The target is a DUF192 domain-containing protein from unclassified Flavobacteriaceae.

Target sequence: MKPHFLIFFYILLGMFFTRCGENKSSNVTQQEITFQKEGELSIINSTGEIVADFEIEIADTPYERQTGLMYRKVLQQNHAMLFVFEDSQLLNFYMKNTQIPLDLIFINDQMEIVSIYSDAQPFDQKGISSKFNSKYVLEINARESDRLAIASGMKIKFNRL

Starting binder sequence: DEEEDLENDYHPSEAALLSMLLRAVMEEGDEQAKAILQRMLEEDPEARKVFEKVLKKYQEEQQ

A model of the two together, with the target as the first chain:
């Protein structure tokens, strides 16, 4: 197999010795983890009106769900991340390595919002419970749920691209 | 005793996360997992310590 690929991968991760030289321009932002639109999501109130629309990234593998928005530097106001779990269950989230303040919207297997945790603070490792069985979690910028009047009992609809 | 190296030096979930990221990179060519792993190793000294063991275990499984 390719042990040199593993060593090469590790070397690429570990070092930018070019930064030590003289650097001139320092733009190491090529390592930035950026938003990748994978779908669209609407939040719908009890009268059937759309109260918010988002472009979404979808976290539906184990590592994607565990990393979420870690290390992201920006989340545009109309962007969100939708976490998709295989089963409805009580969920526990945290803000480890997450530098964007967020609202967490917990959604059951019938597409209904069951609880909202507002204004989760960057880097806070305290657990955030869904309080109710949830199959989806939508993460948006902090305080946007209040600004958009998003509330428990509303429904979501989403599509994948 | 190897459990001690993964559990007592770090939060247990970090070793599991590093292993998931490494597998996504090596087995699927996942570019997002690669970027996350790179940033994690760059910014977290404890992750760097664990990763050497995670990588070694992965290489042993490939034999």
């Amino acid at each position: 197999m390719k042990p040199h690929f593993l060593i090469f991968f590790y070397i690429l991760l570990g070092m930018f010795f070019t930064r030590c030289g003289e650097n001139k321009s320092s733009n190491v932002t090529q390592q930035e983890i950026t938003f990748q639109k994978e779908g669209e999501l609407s939040i719908i109130n009890s009268t059937g009106e759309i109260v918010a629309d988002f472009e979404i990234e979808i976290a539906d593998t184990p590592y994607e769900r565990q990393t979420g928005l870690m290390y992201r530097k920006v989340l545009q106001q109309n962007h969100a991340m939708l976490f998709v779990f295989e089963d409805s269950q009580l969920l526990n989230f945290y803000m480890k390595n997450t530098q964007i303040p967020l609202d967490l919207i917990f959604i059951n297997d019938q597409m209904e919002i069951v609880s909202i945790y507002s204004d989760a603070q960057p880097f806070d490792q305290k657990g955030i419970s869904s309080k109710f069985n949830s199959k989806y979690v939508l993460e948006i910028n902090a305080r946007e749920s209040d600004r958009l009047a998003i509330a428990s009992g509303m429904k979501i609809k989403f599509n994948r691209l | 005793d190897e459990e001690e190296d993964l559990e007592n030096d770090y939060h247990p979930s970090e070793a599991a996360l590093l292993s998931m990221l490494l597998r996504a990179v090596m087995e699927e060519g996942d570019e997002q997992a690669k970027a996350i792993l790179q940033r994690m190793l760059e910014e977290d000294p404890e992750a760097r310590k664990v990763f050497e063991k995670v990588l070694k275990k992965y290489q042993e499984e490939q034999q």

All structures and effects on binding described here are computer predictions, not laboratory measurements.

## Step 1

Asp30Asn+Glu43Pro+Leu55Ile is applied to the starting binder, the initial baseline. Loop residue Asp30 hydrogen-bonds to and rests against target Tyr63, Glu43 in helix 2 grazes target Tyr71, and Leu55 in helix 3 has no stable contact.

Predicted binding is much weaker, and the variant cannot be placed reliably. Asparagine may be a poorer partner for the tyrosine hydroxyl, or proline may distort helix 2.

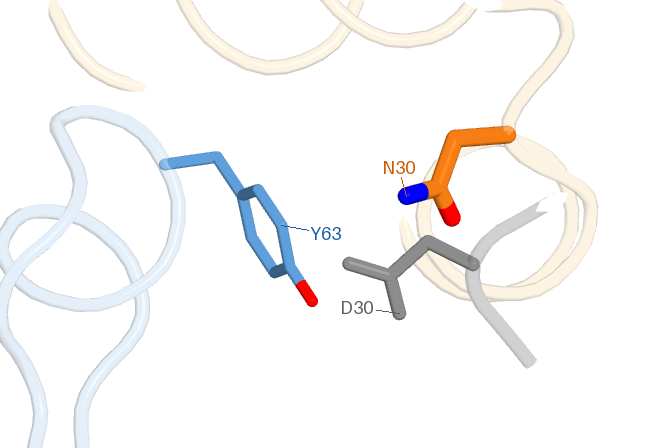
Asp30Asn near target Tyr63, overlaid on the baseline pose, with the old side chain gray, the new one orange and target residues blue. These views use one predicted model apiece and draw its polar contacts as dashes; the text goes by what most predictions agree on, which may be fewer bonds.

## Step 2

Tyr10Gln+Glu42Ala changes a loop residue and a helix 2 residue, neither in steady contact with the target.

Predicted affinity is essentially unchanged, and the baseline stays. Gln10 finds no partner, while Ala42 brushes target Gln30. The binder shifts, bringing its Met20, Leu55 and Gln59 against target Gln66, Phe9 and Phe5, respectively, without evident benefit.

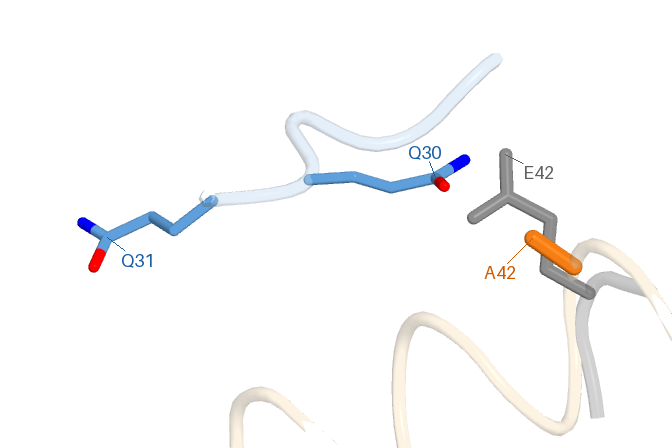
Glu42Ala with target Gln30 and Gln31.

## Step 3

Met20Ile+Asp30Glu+Leu37His alters three interface residues. Met20 in helix 1 lies against target Pro62 and Tyr63, Asp30 hydrogen-bonds to that tyrosine, and Leu37 in helix 2 meets target Phe9.

The variant has far lower predicted affinity and no dependable binding geometry. Branched isoleucine and longer glutamate may both fit poorly around target Tyr63, while histidine makes a hydrophobic contact more polar. Their effects cannot be separated.

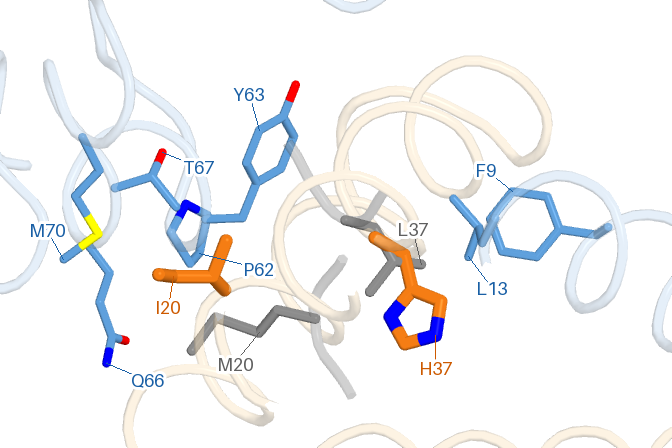
Met20Ile+Leu37His overlaid on the baseline pose, with target Phe9, Pro62 and Tyr63 among the residues shown.

## Step 4

In Ser13Leu+Glu42Thr, the original loop serine lightly touches target Gln66, and the glutamate has no regular partner.

Predicted binding weakens sharply. Leu13 still only grazes target Gln66, Thr42 brushes target Gln30, and a shift sets binder Lys34 against target Phe16. These contacts do not explain the loss, though serine may have helped initiate helix 1.

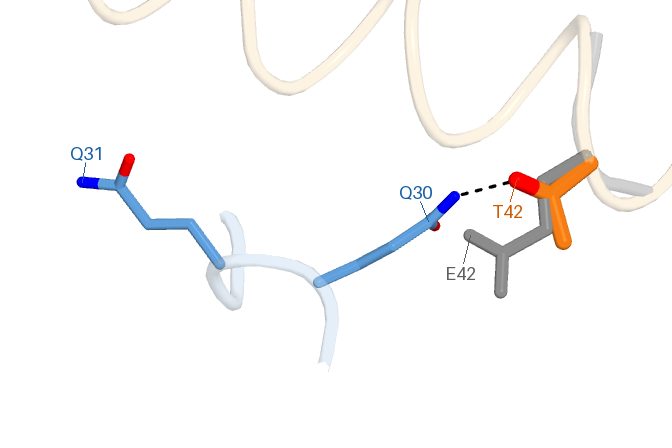
Glu42Thr with target Gln30 and Gln31.

## Step 5

Gln32Thr+Leu37Trp+Leu55Trp spans helices 2 and 3. Gln32 sits loosely among target Gln36, Glu57, Tyr63, Glu64 and Arg72. Leu37 contacts target Phe9, and Leu55 makes no lasting contact.

A large drop in predicted affinity follows, and the binder's position becomes uncertain. Two bulky tryptophans may crowd the binder's helices or the interface, and threonine is a poor helix former.

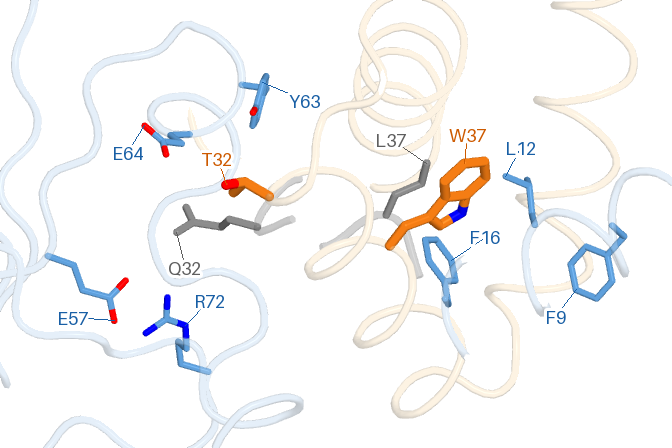
Gln32Thr+Leu37Trp with nearby target residues, including Phe9, Glu57, Tyr63 and Glu64.

## Step 6

Gln32Pro+Glu43Asp replaces two light contacts in helix 2: Gln32 with the largely polar patch around target Glu57 and Glu64, and Glu43 with target Tyr71.

Predicted binding is weaker. Pro32 skims only target Tyr63, and Asp43 remains marginal to target Tyr71. A shift adds contacts, including binder Leu22 with target Phe9, but these may not offset the loss of a long polar side chain at position 32.

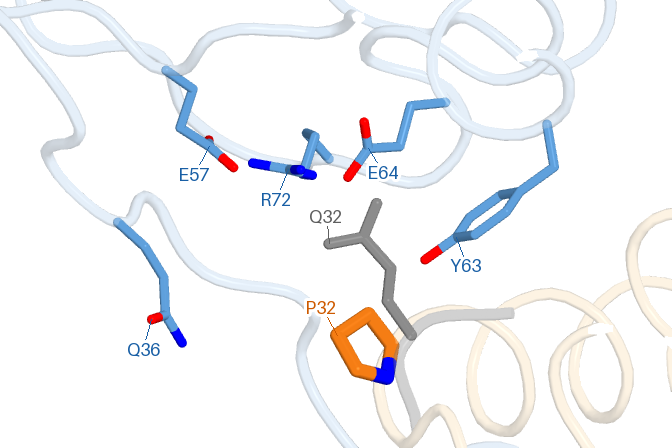
Gln32Pro with target Gln36, Glu57, Tyr63, Glu64 and Arg72.

## Step 7

Ile36Tyr+Glu43Ala acts on helix 2, where Ile36 nestles among target Ile33, Tyr63 and Thr67, and Glu43 grazes target Tyr71.

Predicted affinity falls. Tyr36 touches target Ile33, Thr67, Met70 and Tyr71 and hydrogen-bonds to target Arg72 and the Gly68 backbone, but leaves target Tyr63. Ala43 has no stable contact. The larger ring may displace the binder from a better fit, so richer contacts need not mean stronger predicted binding.

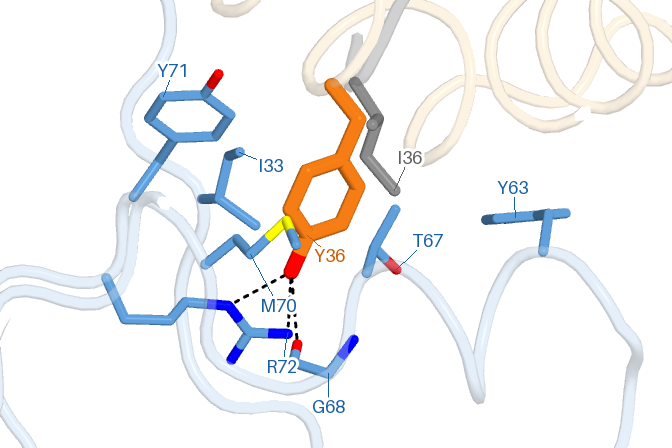
Ile36Tyr with surrounding target residues, including Ile33, Tyr63, Thr67, Gly68 and Arg72.

## Step 8

Ala33Val+Lys34Ala changes neighbours in helix 2. Ala33 lies against target Tyr63 and hydrogen-bonds to it through the backbone, while Lys34 just reaches target Leu13.

Predicted binding is far weaker, with no reliable placement. Valine plausibly needs more room than this close approach allows, although removing the lysine could also matter.

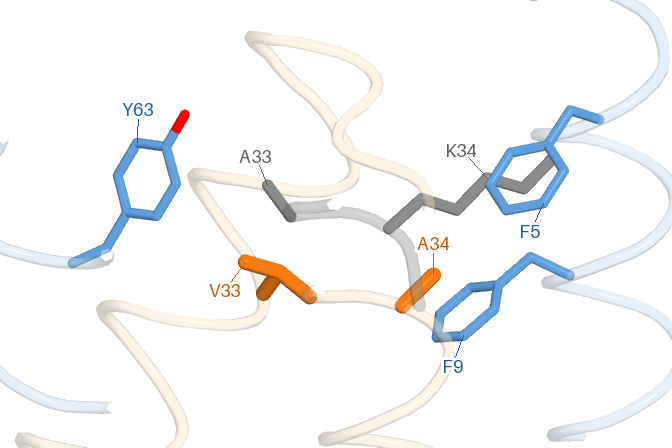
Ala33Val+Lys34Ala with target Phe5, Phe9 and Tyr63.

## Step 9

Leu21Arg+Gln38Arg+Glu42Arg introduces three arginines. Leu21 in helix 1 contacts target Tyr63, Gln38 in helix 2 contacts target Leu13, and Glu42 has no steady partner.

The result is much lower predicted affinity and an unresolved binding mode. Positive charge may be poorly accommodated at the two largely nonpolar contacts.

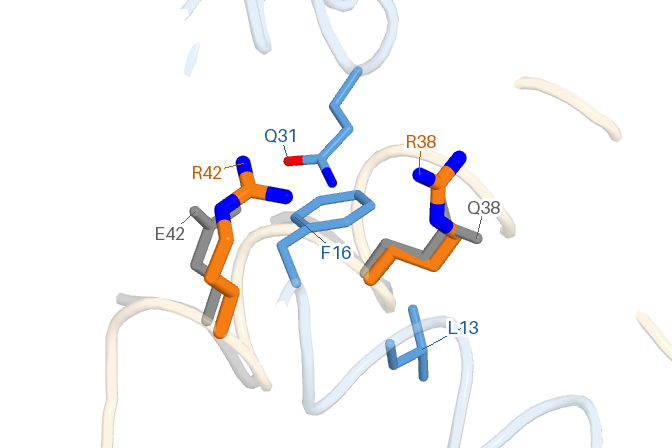
Gln38Arg+Glu42Arg overlaid on the baseline pose, with target Leu13, Phe16 and Gln31.

## Step 10

Ala33Gln+Phe51Thr+Glu52Phe combines the alanine beside target Tyr63 with two helix 3 positions. Phe51 brushes target Phe9, and Glu52 has no consistent contact.

Predicted affinity drops steeply, and no trustworthy complex emerges. As with valine, a larger residue at position 33 may crowd the tyrosine. Losing Phe51 could also loosen the binder's fold.

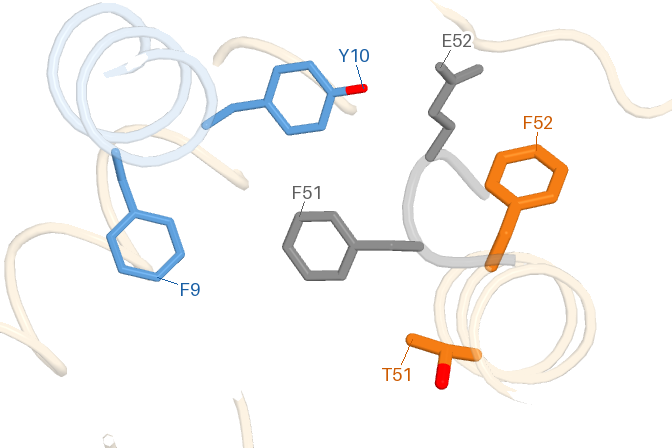
Phe51Thr+Glu52Phe overlaid on the baseline pose, with target Phe9 and Tyr10.

## Step 11

Arg39Lys+Met40Ile replaces two helix 2 residues that rest on target Tyr71. Arg39 also sits near the like charge of target Lys73.

The variant shows weaker predicted binding. Both new residues retain the tyrosine contact, Lys39 forms a salt bridge with target Glu32, and a shift brings binder His11 and Pro12 onto target Tyr94 and Gln66. The contacts do not account for the decline, though branched isoleucine may suit the helix less well.

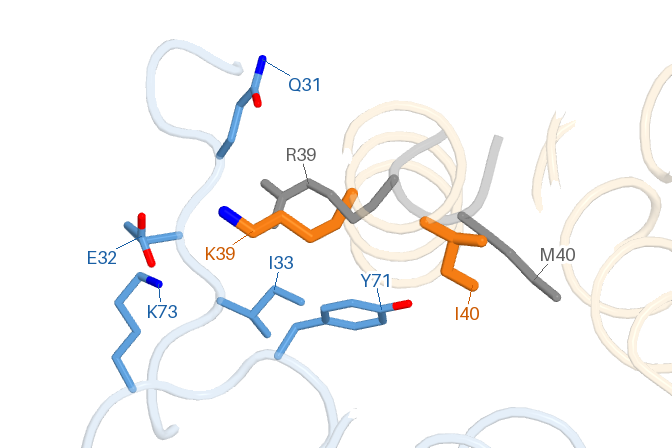
Arg39Lys+Met40Ile with target Gln31, Glu32, Ile33, Tyr71 and Lys73.

## Step 12

In Tyr10Gln+Gln32Arg+Met40Ala, Tyr10 starts without a stable contact, Gln32 only skims the patch around target Glu64, and Met40 lies against target Tyr71.

Predicted affinity is higher, and all three edits enter the baseline. Gln10 hydrogen-bonds to the backbone of target Leu90 and Asn92 and touches target Leu91. Arg32 hydrogen-bonds to target Gln36 and forms salt bridges with target Glu38 and Glu64, despite the nearby target Arg72. Ala40 keeps the tyrosine contact, and the shifted binder gains the His11 and Pro12 contacts seen in step 11.

Charge complementarity at position 32 is a plausible contributor, but no edit is isolated. Gln10 made no stable contact in step 2, so its role appears to depend on the accompanying edits.

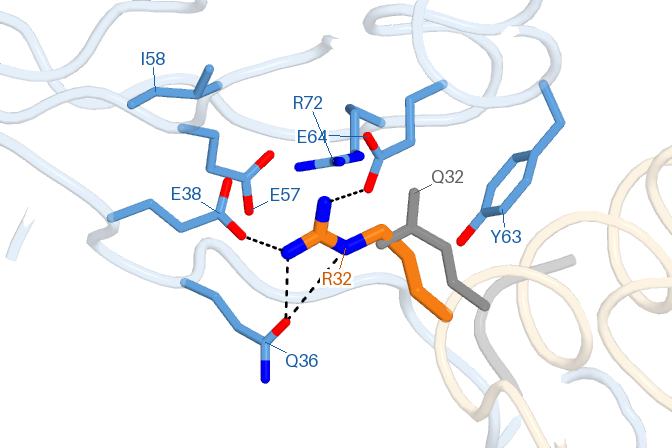
Gln32Arg with nearby target residues, including Gln36, Glu38, Glu57, Glu64 and Arg72.

## Step 13

His11Pro+Leu21Phe+Leu55His is applied to the updated baseline. Loop residue His11 hydrogen-bonds to the backbone of target Asn92 and lies against target Phe93 and Tyr94. Leu21 contacts target Tyr63 and Thr67, and Leu55 grazes target Leu12.

Predicted binding is much weaker, and the docking is unreliable. Proline cannot donate a hydrogen bond and may reshape the loop, while phenylalanine may fit the leucine's space poorly.

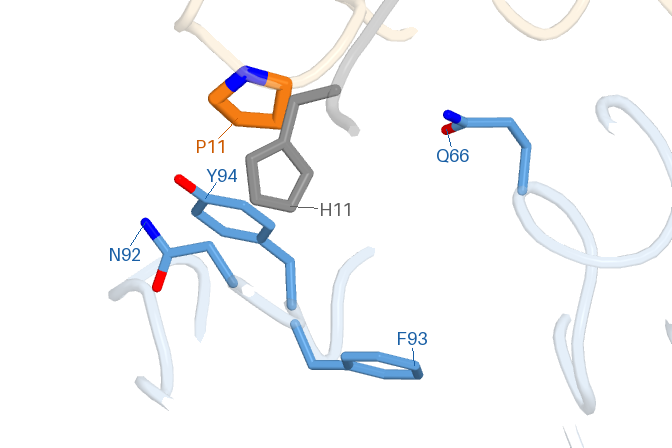
His11Pro with target Gln66, Asn92, Phe93 and Tyr94.

## Step 14

Met20Asp+Arg32Ile+Glu52Leu edits all three helices. Met20 touches target Pro62, Tyr63 and Gln66, Arg32 engages target Gln36, Glu38 and Glu64, and Glu52 rests against target Phe5.

Predicted affinity is far lower, with no well-defined binding position. Aspartate puts charge on a mostly nonpolar surface, and isoleucine cannot form arginine's salt bridges. Either mismatch could be responsible.

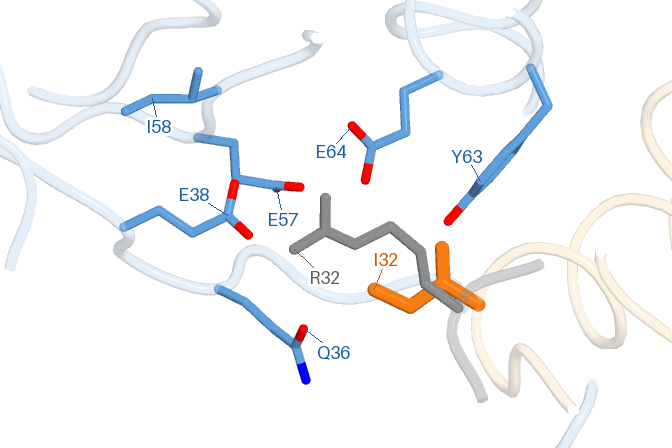
Arg32Ile with nearby target residues, including Gln36, Glu38, Glu57 and Glu64.

## Step 15

Ala35Gln+Arg39His changes residues one turn apart in helix 2. Ala35 just reaches target Ile33, while Arg39 contacts target Ile33 and Tyr71 close to target Lys73.

Predicted binding is stronger, and both edits are carried forward. Gln35 settles against target Ile33. His39 keeps the arginine's packing contacts and adds a hydrogen bond to the backbone of target Gln31. In the shifted complex, binder Leu55 meets target Phe9, while binder Ile36 leaves target Ile33. Fuller side-chain contact at position 35 and relief of repulsion from the lysine may both help.

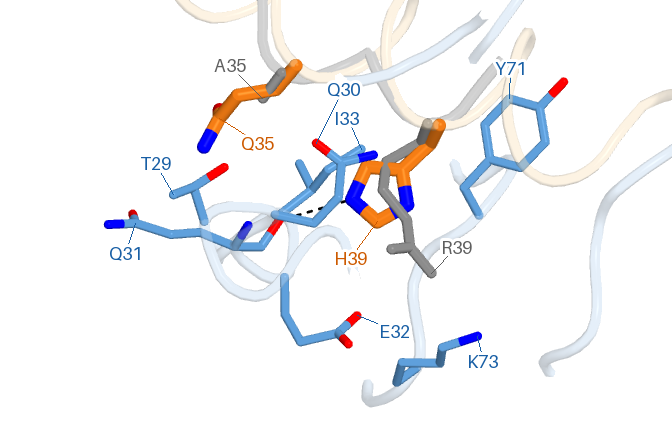
Ala35Gln+Arg39His with nearby target residues, including Gln31, Ile33, Tyr71 and Lys73.

## Step 16

Glu3Leu+Leu22Val+Leu41Arg follows. Loop residue Glu3 hydrogen-bonds through its backbone to target Asn92, Leu22 in helix 1 touches target Phe9, and Leu41 in helix 2 has no steady contact.

Predicted affinity stays about level, and the baseline is retained. None of the new residues holds a stable contact, and a shift also separates binder Leu55 from target Phe9. The lost interactions therefore seem dispensable in this context.

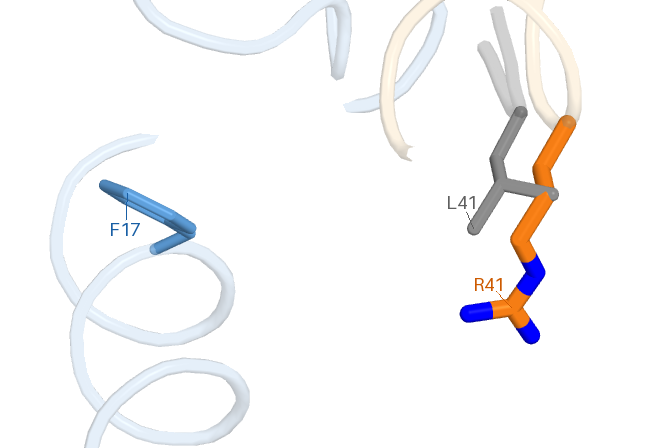
Leu41Arg with target Phe17.

## Step 17

Leu6Ala+Leu17Ile+Leu41Ile replaces three leucines. Only Leu17, in helix 1, has a steady partner, target Thr67.

This combination lowers predicted affinity. Ala6 has no stable contact, Ile17 merely grazes target Thr67 and Tyr94, and Ile41 reaches target Tyr10 and Met15. Binder Gln38 and Glu42 also gain target Met15, but binder His11, Glu43 and Asp44 lose target Phe93, Tyr71 and Asn97, respectively. Branching at position 17 may loosen the fit in ways the new contacts cannot offset.

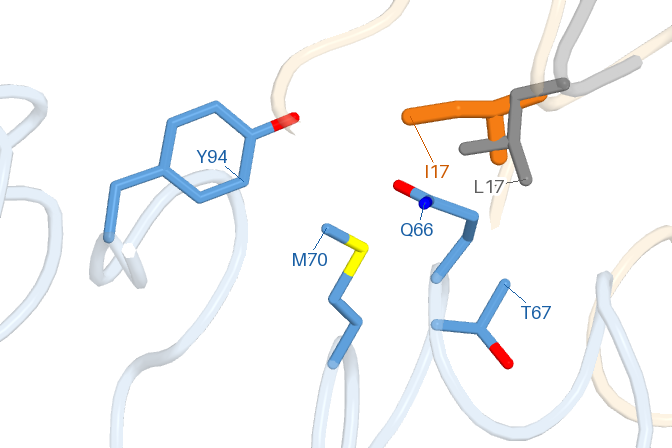
Leu17Ile with target Gln66, Thr67, Met70 and Tyr94.

## Final design

The best design comes from step 15 and carries Tyr10Gln+Gln32Arg+Ala35Gln+Arg39His+Met40Ala. Its predicted binding is far stronger than that of the starting binder, and its interface is modelled with confidence.

Final binder sequence: DEEEDLENDQHPSEAALLSMLLRAVMEEGDERAKQILQHALEEDPEARKVFEKVLKKYQEEQQ

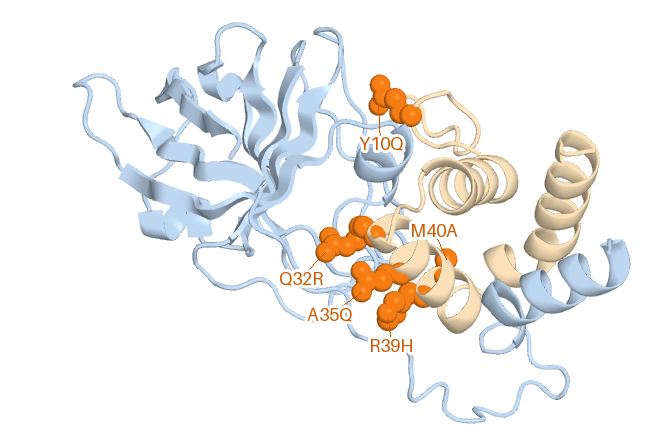
The final complex, with the target pale blue, the binder pale orange and side chains that differ from the start as orange spheres.

Around target Tyr63 and Thr67, the predictions favor nonpolar side chains at binder Leu17, Met20, Leu21, Ala24 and Ile36, together with hydrogen-bonding Asp30 and a small Ala33. Along target Ile33 and Tyr71, they favor binder Gln35 for reach, His39 for packing and hydrogen bonding with little charge, and a compact Ala40.

At binder position 32, the preference is for a long, positive side chain. In the final complex, Arg32 forms its salt bridge with target Glu57 and hydrogen-bonds to target Gln36 and the Thr34 backbone. Binder Gln10 and His11 supply polar groups for the backbone of target Leu90 and Asn92, and binder Glu14 pairs with target Lys96.

The predictions argue against enlarging binder positions 33 and 36, altering Asp30, placing charge at 20 or 21, putting proline at 11, and shortening 32 or making it nonpolar. Because every edit is tested in combination, these position-specific preferences remain inferences.